# Designing a nanobody against the BTB domain of human BTB/POZ domain-containing protein 18

Target sequence: CDVLLQAEGEAVPAHCCILSACSPFFTERLERERPAQGGKVVLELGGLKISTLRKLVDFLYTSEMEVSQ

Starting nanobody: QVQLVETGGGLVQAGGSLRLSCATSGFTDDYDYDGWYRQAPGKERELVASIILGSFLEYADSVKGRFTISRDNAKNTISLEMNSLKPDDTAVYYCNIMDLDPGAKENWGQGTQVTVSS

Structure prediction before any mutation:
Amino acid sequence: CDVLLQAEGEAVPAHCCILSACSPFFTERLERERPAQGGKVVLELGGLKISTLRKLVDFLYTSEMEVSQ
Amino acid sequence: QVQLVETGGGLVQAGGSLRLSCATSGFTDDYDYDGWYRQAPGKERELVASIILGSFLEYADSVKGRFTISRDNAKNTISLEMNSLKPDDTAVYYCNIMDLDPGAKENWGQGTQVTVSS
Repeated sequence: CDVLLQAEGEAVPAHCCILSACSPFFTERLERERPAQGGKVVLELGGLKISTLRKLVDFLYTSEMEVSQ
Repeated sequence: QVQLVETGGGLVQAGGSLRLSCATSGFTDDYDYDGWYRQAPGKERELVASIILGSFLEYADSVKGRFTISRDNAKNTISLEMNSLKPDDTAVYYCNIMDLDPGAKENWGQGTQVTVSS
């Protein structure tokens, strides 16, 4: 995993390729937040509950798997 | 200035239907989160339904199958269609919009009262 999505001080690991494939929101935010020295991208999603973030990530990965099949 | 105006509340018998609308103004066309919340007397405000990134829909378990959230970008409105209403749905309903940026501000309306009689 090369991205950490954060909400309420907790993190959910993810992959840039999956997030970018699912939404232009992530495409833009991941490019802007990419650290100059490399390493994982940390993306704070203000306003979300951690439980909602986990469900959102599950939704995005399920959608990408359906497209891949 | 962002402003949100909820309409469509009222008194309805159990089993009935209402459609709530939230007119939005004073903000850009791009926002990441649209939500409806409710607060009954003596209780904390709770999520009823939300749209995240335009495609992920989340509903409270107590309203799944009965309520539908939607957004009409052409009219700048967020709607909540409520069917099969129960007395436990009695509350003030509020709409909310926000961006998912760090430090984003929530925007809340004044609320609309929904009362469901048995």

The target site combines helical residues, including Phe25, Phe26, Arg29, Arg32, Thr52, Lys55, Leu56 and Phe59, with Glu44 on a strand and a loop from Leu45 to Leu48. Numbering is sequential along each chain and follows no antibody scheme.

All structures here are computed, and every verdict on binding comes from a prediction, not a measurement. Each design mutates the working design, the best nanobody so far, and is compared with it. Mutated residues always belong to the binder, and the partners they touch to the target.

## The CDR1 and CDR2 contacts

Problem: Binder Phe56 in CDR2 rests against target Lys55, Leu56 and Phe59. What follows from mutating phenylalanine 56 to serine?

Solution: The design scores far below the starting nanobody, and no reliable pose emerges. A small polar side chain probably cannot cover this largely hydrophobic patch.

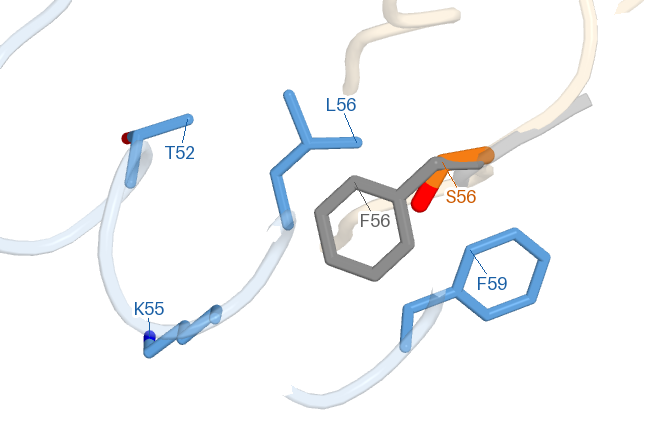
Phenylalanine 56 to serine, overlaid on the earlier pose near target Thr52, Lys55, Leu56 and Phe59, with the old side chain gray, the new one orange and target residues blue. The close-ups each come from a single predicted structure, whose polar contacts are dashed; the text goes by what most predictions agree on, which may be fewer bonds.

Problem: Tyr33 in CDR1 lies against target Leu48. How does tyrosine 33 to tryptophan fare?

Solution: It is a poorer predicted binder, with an uncertain placement. The larger ring may not fit beside Leu48.

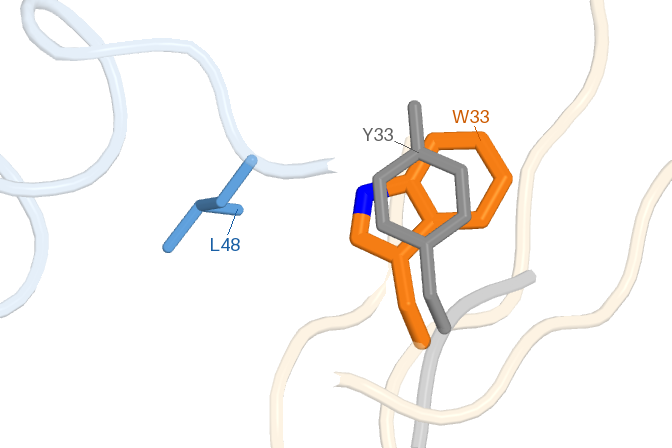
Tyrosine 33 to tryptophan, with target Leu48.

Problem: Asp32 contacts target Phe25, while Ser55 in CDR2 grazes Phe59. What do aspartate 32 to glutamate and serine 55 to leucine do together?

Solution: They give a predicted gain and enter the working design. Glu32 keeps Phe25 and adds a salt bridge to Arg29, while Leu55 brushes Cys22, Ser23, Phe59 and Leu60. Either the charge pairing or the extra hydrophobic cover could be responsible.

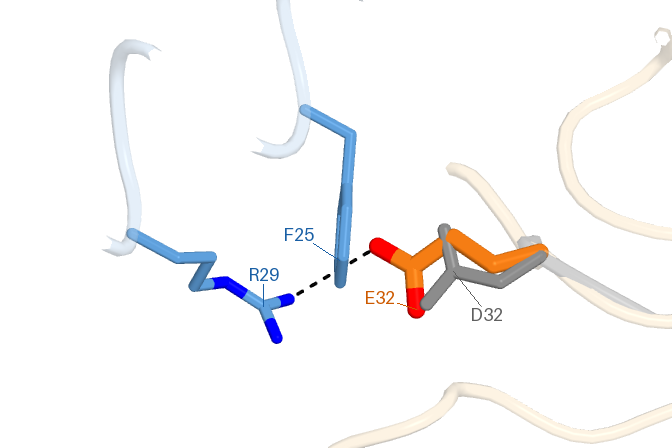
Aspartate 32 to glutamate, with target Phe25 and Arg29.

Problem: Glu58 in CDR2 packs against and hydrogen-bonds to target Thr52, and pairs with Lys55. Asp101 in CDR3 forms salt bridges with target Arg29 and Arg32. What about glutamate 58 to serine with aspartate 101 to threonine?

Solution: The predicted loss is large, and the model cannot settle on a pose. Both mutations remove a charge facing basic residues, so either could contribute.

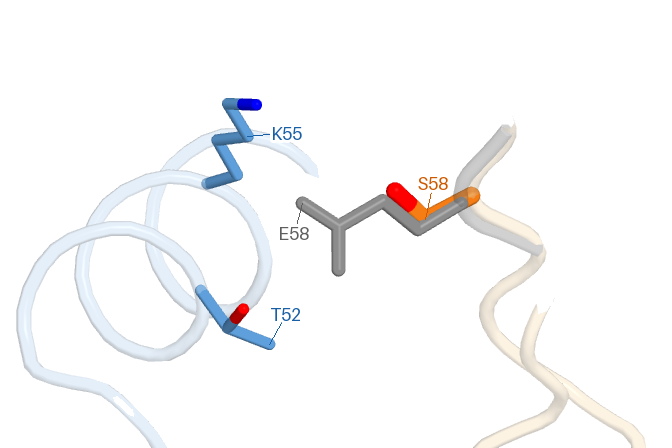
Glutamate 58 to serine, overlaid on the earlier pose near target Thr52 and Lys55.

## Around target Phe25 and the Gly47 loop

Problem: Asp30 has no stable partner, Glu32 meets Phe25 and Arg29, and Met98 in CDR3 lies on Gly47. How do aspartate 30 to histidine, glutamate 32 to aspartate and methionine 98 to arginine compare?

Solution: This design scores above the working design and replaces it. Arg98 stays on Gly47 and adds a hydrogen bond to its backbone. Asp32 keeps both partners, and His30 finds none. The new bond is a plausible cause, though no mutation is isolated.

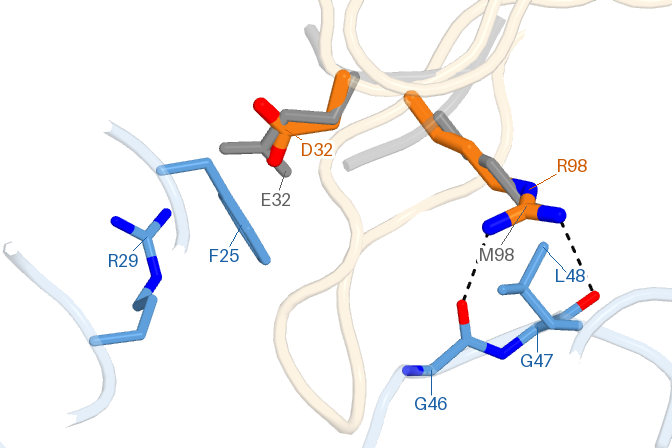
Methionine 98 to arginine and glutamate 32 to aspartate, with target Phe25, Arg29 and Gly46 to Leu48.

Problem: Asp32 contacts Phe25 and Arg29, binder Ile52 contacts target Leu56, and Glu58 holds Thr52 and Lys55. What comes of aspartate 32 to glycine, isoleucine 52 to valine and glutamate 58 to alanine?

Solution: The result is a much poorer predicted binder. Val52 still reaches Leu56, but Gly32 and Ala58 make no lasting contact, which points to the missing acidic side chains.

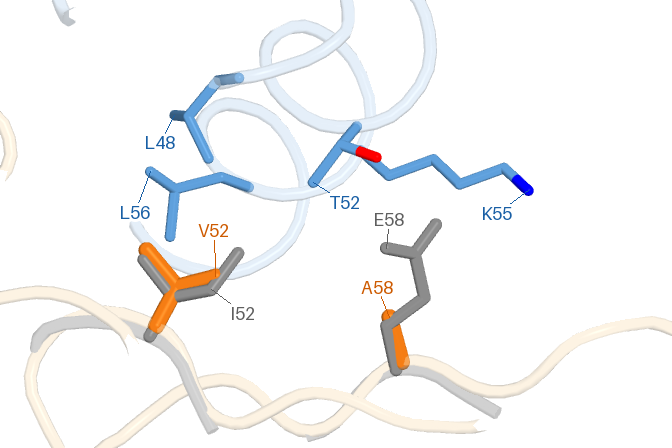
Isoleucine 52 to valine and glutamate 58 to alanine, with target Leu48, Thr52, Lys55 and Leu56.

Problem: Asp34 in CDR1 has no consistent target partner. What is the effect of aspartate 34 to histidine?

Solution: It is predicted to strengthen binding and joins the working design. His34 has no consistent partner either, so the contacts do not explain the gain.

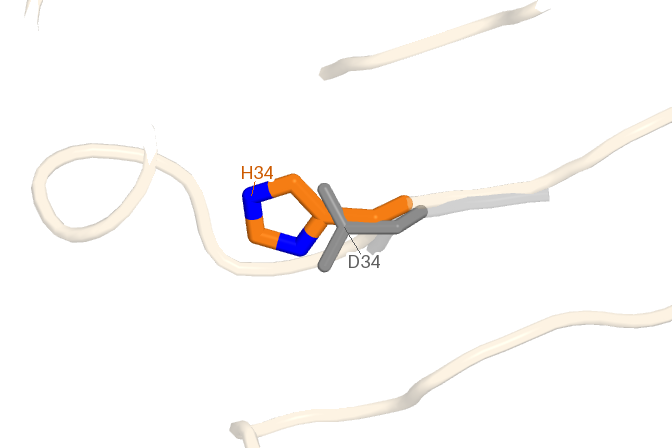
Aspartate 34 to histidine, with no target residue near enough to draw.

Problem: Tyr33 contacts Leu48, Leu53 in CDR2 sits on Phe25 and Phe26, and Arg98 bonds to Gly47. What happens with tyrosine 33 to phenylalanine, leucine 53 to phenylalanine and arginine 98 to asparagine?

Solution: The design scores far below the working design. Phe53 keeps both partners and adds Leu56, but Phe33 and Asn98 disengage, and binder Leu100 loses its contact with Phe25. Added packing apparently cannot offset a weaker hold on the target loop.

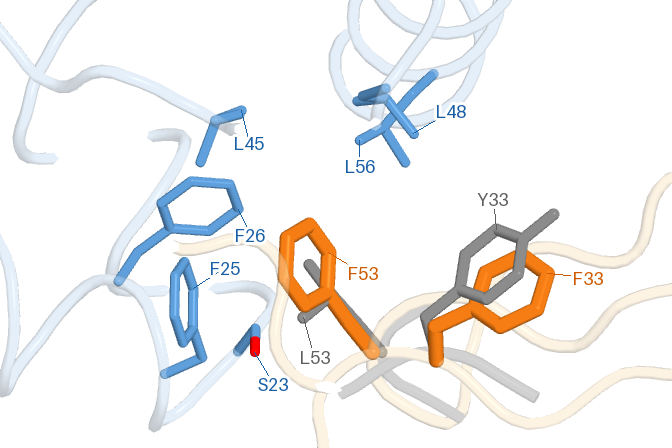
Leucine 53 and tyrosine 33 each to phenylalanine, with target residues including Phe25, Phe26, Leu48 and Leu56.

Problem: In CDR3, Arg98 bonds to Gly47 and Pro102 rests on Glu44. Leu100 contacts Phe25 and Leu48 and forms a backbone-to-backbone hydrogen bond with Gly46. How do arginine 98 to serine, leucine 100 to serine and proline 102 to tyrosine fare?

Solution: A large predicted loss follows, with no dependable pose. CDR3 probably loses both its grip and its shape, but the blame cannot be divided.

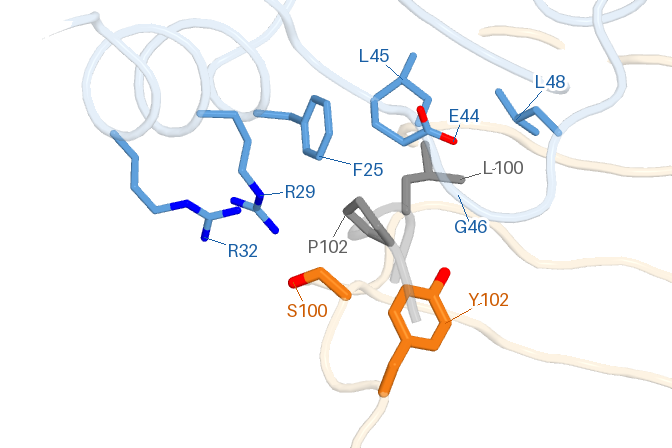
Leucine 100 to serine and proline 102 to tyrosine, overlaid on the earlier pose near target Phe25, Glu44, Gly46 and Leu48.

Problem: Asp32 meets Phe25 and Arg29, Tyr33 meets Leu48, and Phe56 covers Lys55, Leu56 and Phe59. What about aspartate 32 to asparagine, tyrosine 33 to leucine and phenylalanine 56 to arginine?

Solution: Together they are predicted to weaken binding greatly. Asn32 only grazes Phe25, Leu33 only grazes Gly47, and Arg56 retains just Leu56, although Ile52 picks up Leu48. The lost salt bridge and a positive charge near Lys55 may both hurt.

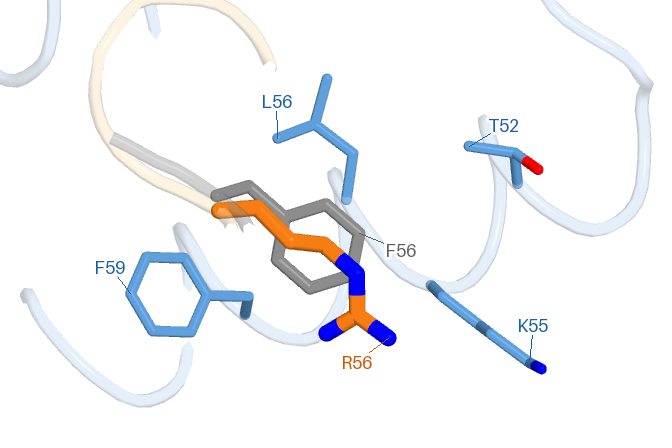
Phenylalanine 56 to arginine, with target Thr52, Lys55, Leu56 and Phe59.

Problem: Arg98 holds Gly47, while Leu100 meets Phe25, Gly46 and Leu48. What results from arginine 98 to glycine with leucine 100 to tyrosine?

Solution: This is a far poorer predicted binder. Tyr100 keeps the old contacts and adds Leu45, binder Tyr31 reaches Pro24 and Phe25, and Leu53 reaches Leu56. However, Gly98 disengages and Asp32 loses Phe25 and Arg29. The polar links seem to matter more than the extra packing.

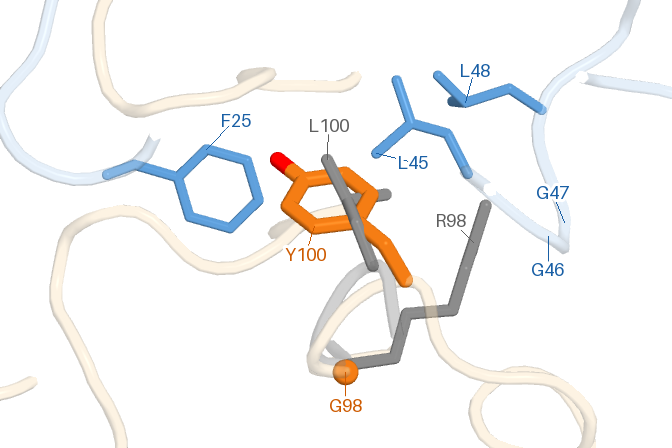
Leucine 100 to tyrosine and arginine 98 to glycine, with target Phe25 and Leu45 to Leu48.

## CDR3 and the helical surface

Problem: Asp101 pairs with target Arg29 and Arg32. What does aspartate 101 to tryptophan do?

Solution: It scores below the working design. Trp101 lies against Arg29, but the salt bridges vanish and Ile52 leaves Leu56. These arginines appear to prefer an opposite charge to a ring.

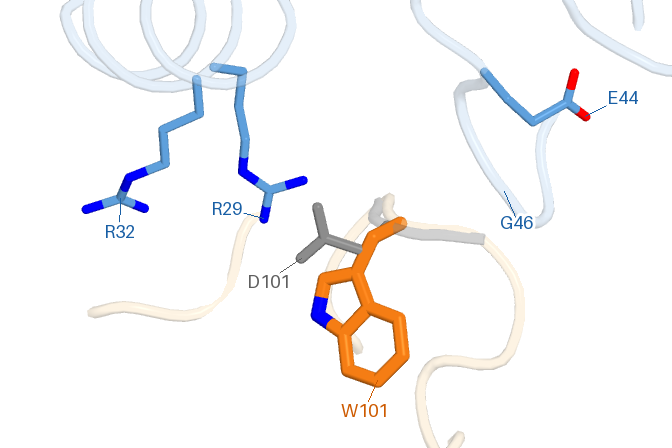
Aspartate 101 to tryptophan, with target Arg29, Arg32, Glu44 and Gly46.

Problem: Pro102 rests on target Glu44. How does proline 102 to leucine compare?

Solution: The mutation brings a large predicted loss. Leu102 finds no stable partner, Asp32 loses its salt bridge, and Arg98 stops packing against Gly47. Proline's rigid ring may hold CDR3 in a shape that other contacts depend on.

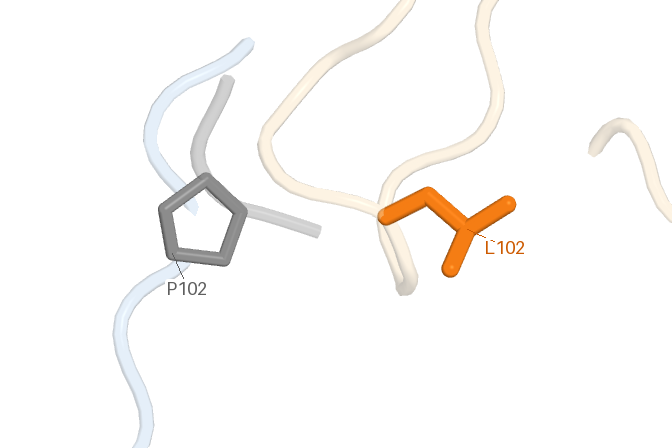
Proline 102 to leucine, with the old binder overlaid on the new pose and no target residue near enough to draw.

Problem: Leu53 sits on target Phe25 and Phe26. What follows from leucine 53 to arginine?

Solution: The design scores far below the working design and has no trustworthy pose. Burying a charge against these aromatic rings is probably costly.

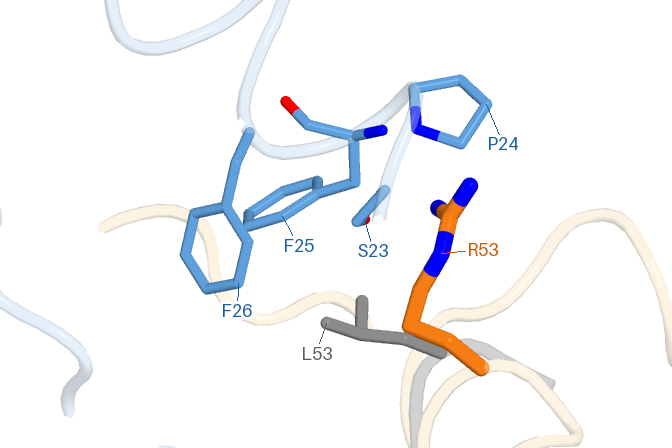
Leucine 53 to arginine, with target Ser23 to Phe26.

Problem: Arg98 holds Gly47, Asp99 has no stable partner, and Leu100 meets Phe25, Gly46 and Leu48. What about arginine 98 to lysine, aspartate 99 to serine and leucine 100 to phenylalanine?

Solution: The set is predicted to weaken binding. Lys98 preserves the Gly47 contacts, Ser99 brushes Gly46, and Phe100 adds Leu45 to the existing partners. Nothing visible is lost, so the cause remains unclear.

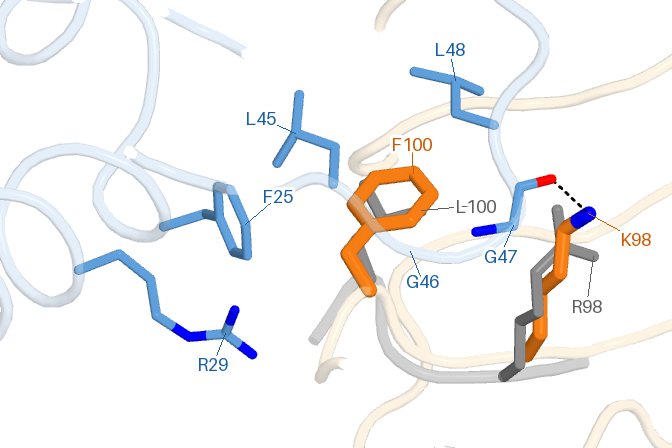
Leucine 100 to phenylalanine and arginine 98 to lysine, with target Phe25, Arg29 and Leu45 to Leu48.

## The charged contacts and their neighbors

Problem: Glu58 engages target Thr52 and Lys55. What does glutamate 58 to serine do alone?

Solution: The predicted loss is large, and the pose becomes uncertain. Serine is short and neutral, so it probably cannot replace the link to both residues. This mutation could by itself account for the earlier loss alongside Thr101.

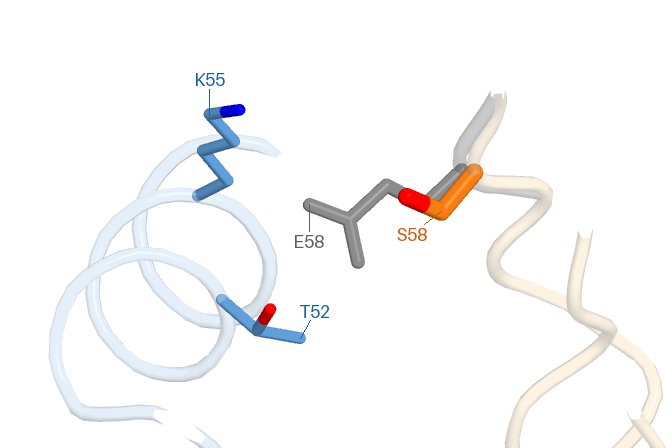
Glutamate 58 to serine, overlaid on the earlier pose near target Thr52 and Lys55.

Problem: Asp32 contacts Phe25 and pairs with Arg29, while Asp101 pairs with Arg29 and Arg32. How do aspartate 32 to glutamate and aspartate 101 to threonine fare?

Solution: They make a poorer predicted binder. Glu32 keeps only Phe25, and Thr101 merely skims Arg29 and Gly46. Since Glu32 paired with Arg29 in an earlier design, losing the charge at 101 is the likelier cause.

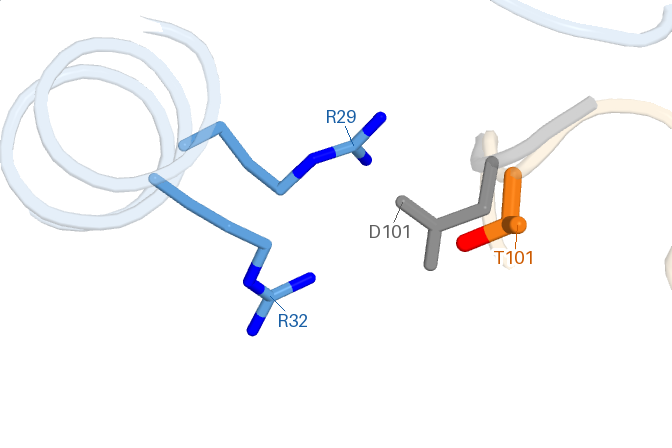
Aspartate 101 to threonine, with target Arg29 and Arg32.

Problem: Ile52 contacts target Leu56, and Arg98 bonds to Gly47. What comes of isoleucine 52 to leucine with arginine 98 to aspartate?

Solution: This design scores below the working design. Leu52 adds Leu48, and Asp99 gains a backbone hydrogen bond with Arg29. But Asp98 only brushes Gly46 and Gly47, and Asp32 loses its salt bridge. Aspartate's inability to donate a hydrogen bond to Gly47 may contribute.

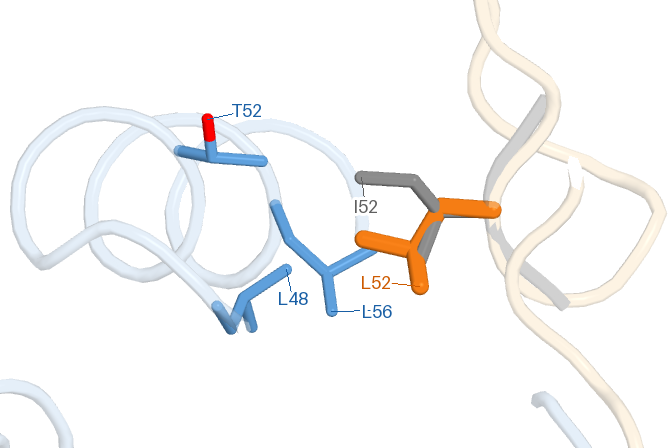
Isoleucine 52 to leucine, with target Leu48, Thr52 and Leu56.

Problem: Phe56 covers Lys55, Leu56 and Phe59, Leu100 meets Phe25, Gly46 and Leu48, and Pro102 rests on Glu44. What happens with phenylalanine 56 to tyrosine, leucine 100 to tyrosine and proline 102 to arginine?

Solution: They are predicted to weaken binding greatly. Tyr56 keeps its partners. Tyr100 packs against Phe25, Leu45 and Gly46, but loses Leu48 and trades the Gly46 backbone bond for one involving Arg29. Arg102 disengages, Tyr33 loses Leu48, and Glu58 loses its salt bridge. Removing the proline may again distort CDR3.

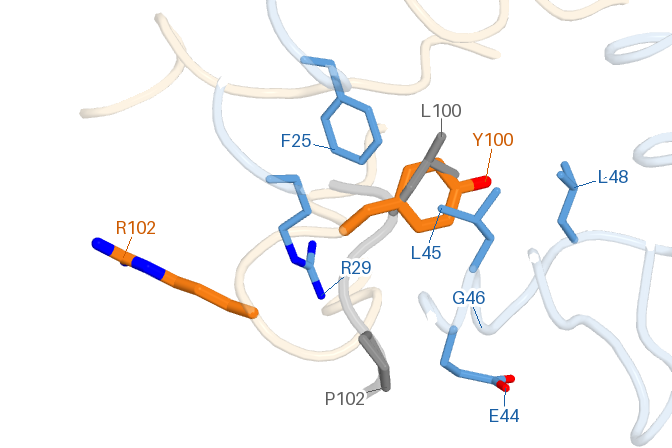
Leucine 100 to tyrosine and proline 102 to arginine, with target Phe25, Arg29, Glu44 to Gly46 and Leu48.

## What the target wants

The best design carries aspartate 30 to histidine, aspartate 34 to histidine, serine 55 to leucine and methionine 98 to arginine. It scores far above the starting nanobody, with a confidently predicted interface.

Best design: QVQLVETGGGLVQAGGSLRLSCATSGFTDHYDYHGWYRQAPGKERELVASIILGLFLEYADSVKGRFTISRDNAKNTISLEMNSLKPDDTAVYYCNIRDLDPGAKENWGQGTQVTVSS

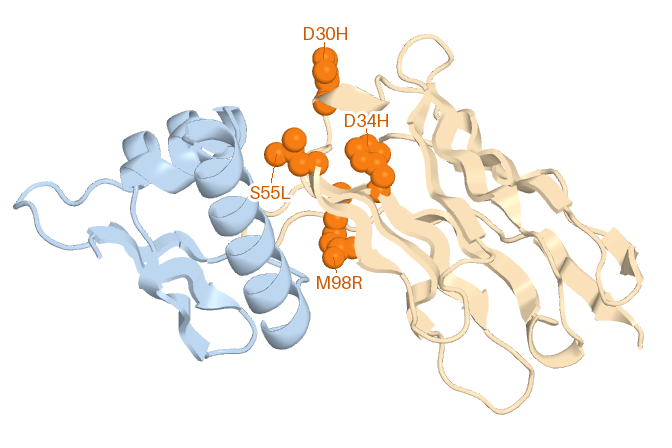
The final complex, with the target pale blue, the binder pale orange and side chains that differ from the start as orange spheres.

The predictions favor hydrophobic cover over the target's helices: binder Leu53 on Phe25 and Phe26, Phe56 on Lys55, Leu56 and Phe59, and an aliphatic residue at 52 on Leu56. They also favor acidic partners for the basic residues: binder Glu58 for Lys55 and nearby Thr52, Asp101 for Arg29 and Arg32, and an acid at 32 for Arg29.

Along the target's strand and loop, they favor binder Tyr33 on Leu48, Arg98 bonding to Gly47, Leu100 spanning Phe25 and Leu48 with its backbone bonded to Gly46, and Pro102 on Glu44. His34 helps for reasons the contacts do not reveal, while His30 and Leu55 are never tested alone.

The predictions argue against charged or small polar residues at binder positions 53 and 56, neutral replacements at 58 and 101, tryptophan at 33, and removing Pro102. Designs that add packing while giving up salt bridges or the Gly47 hydrogen bond consistently score lower.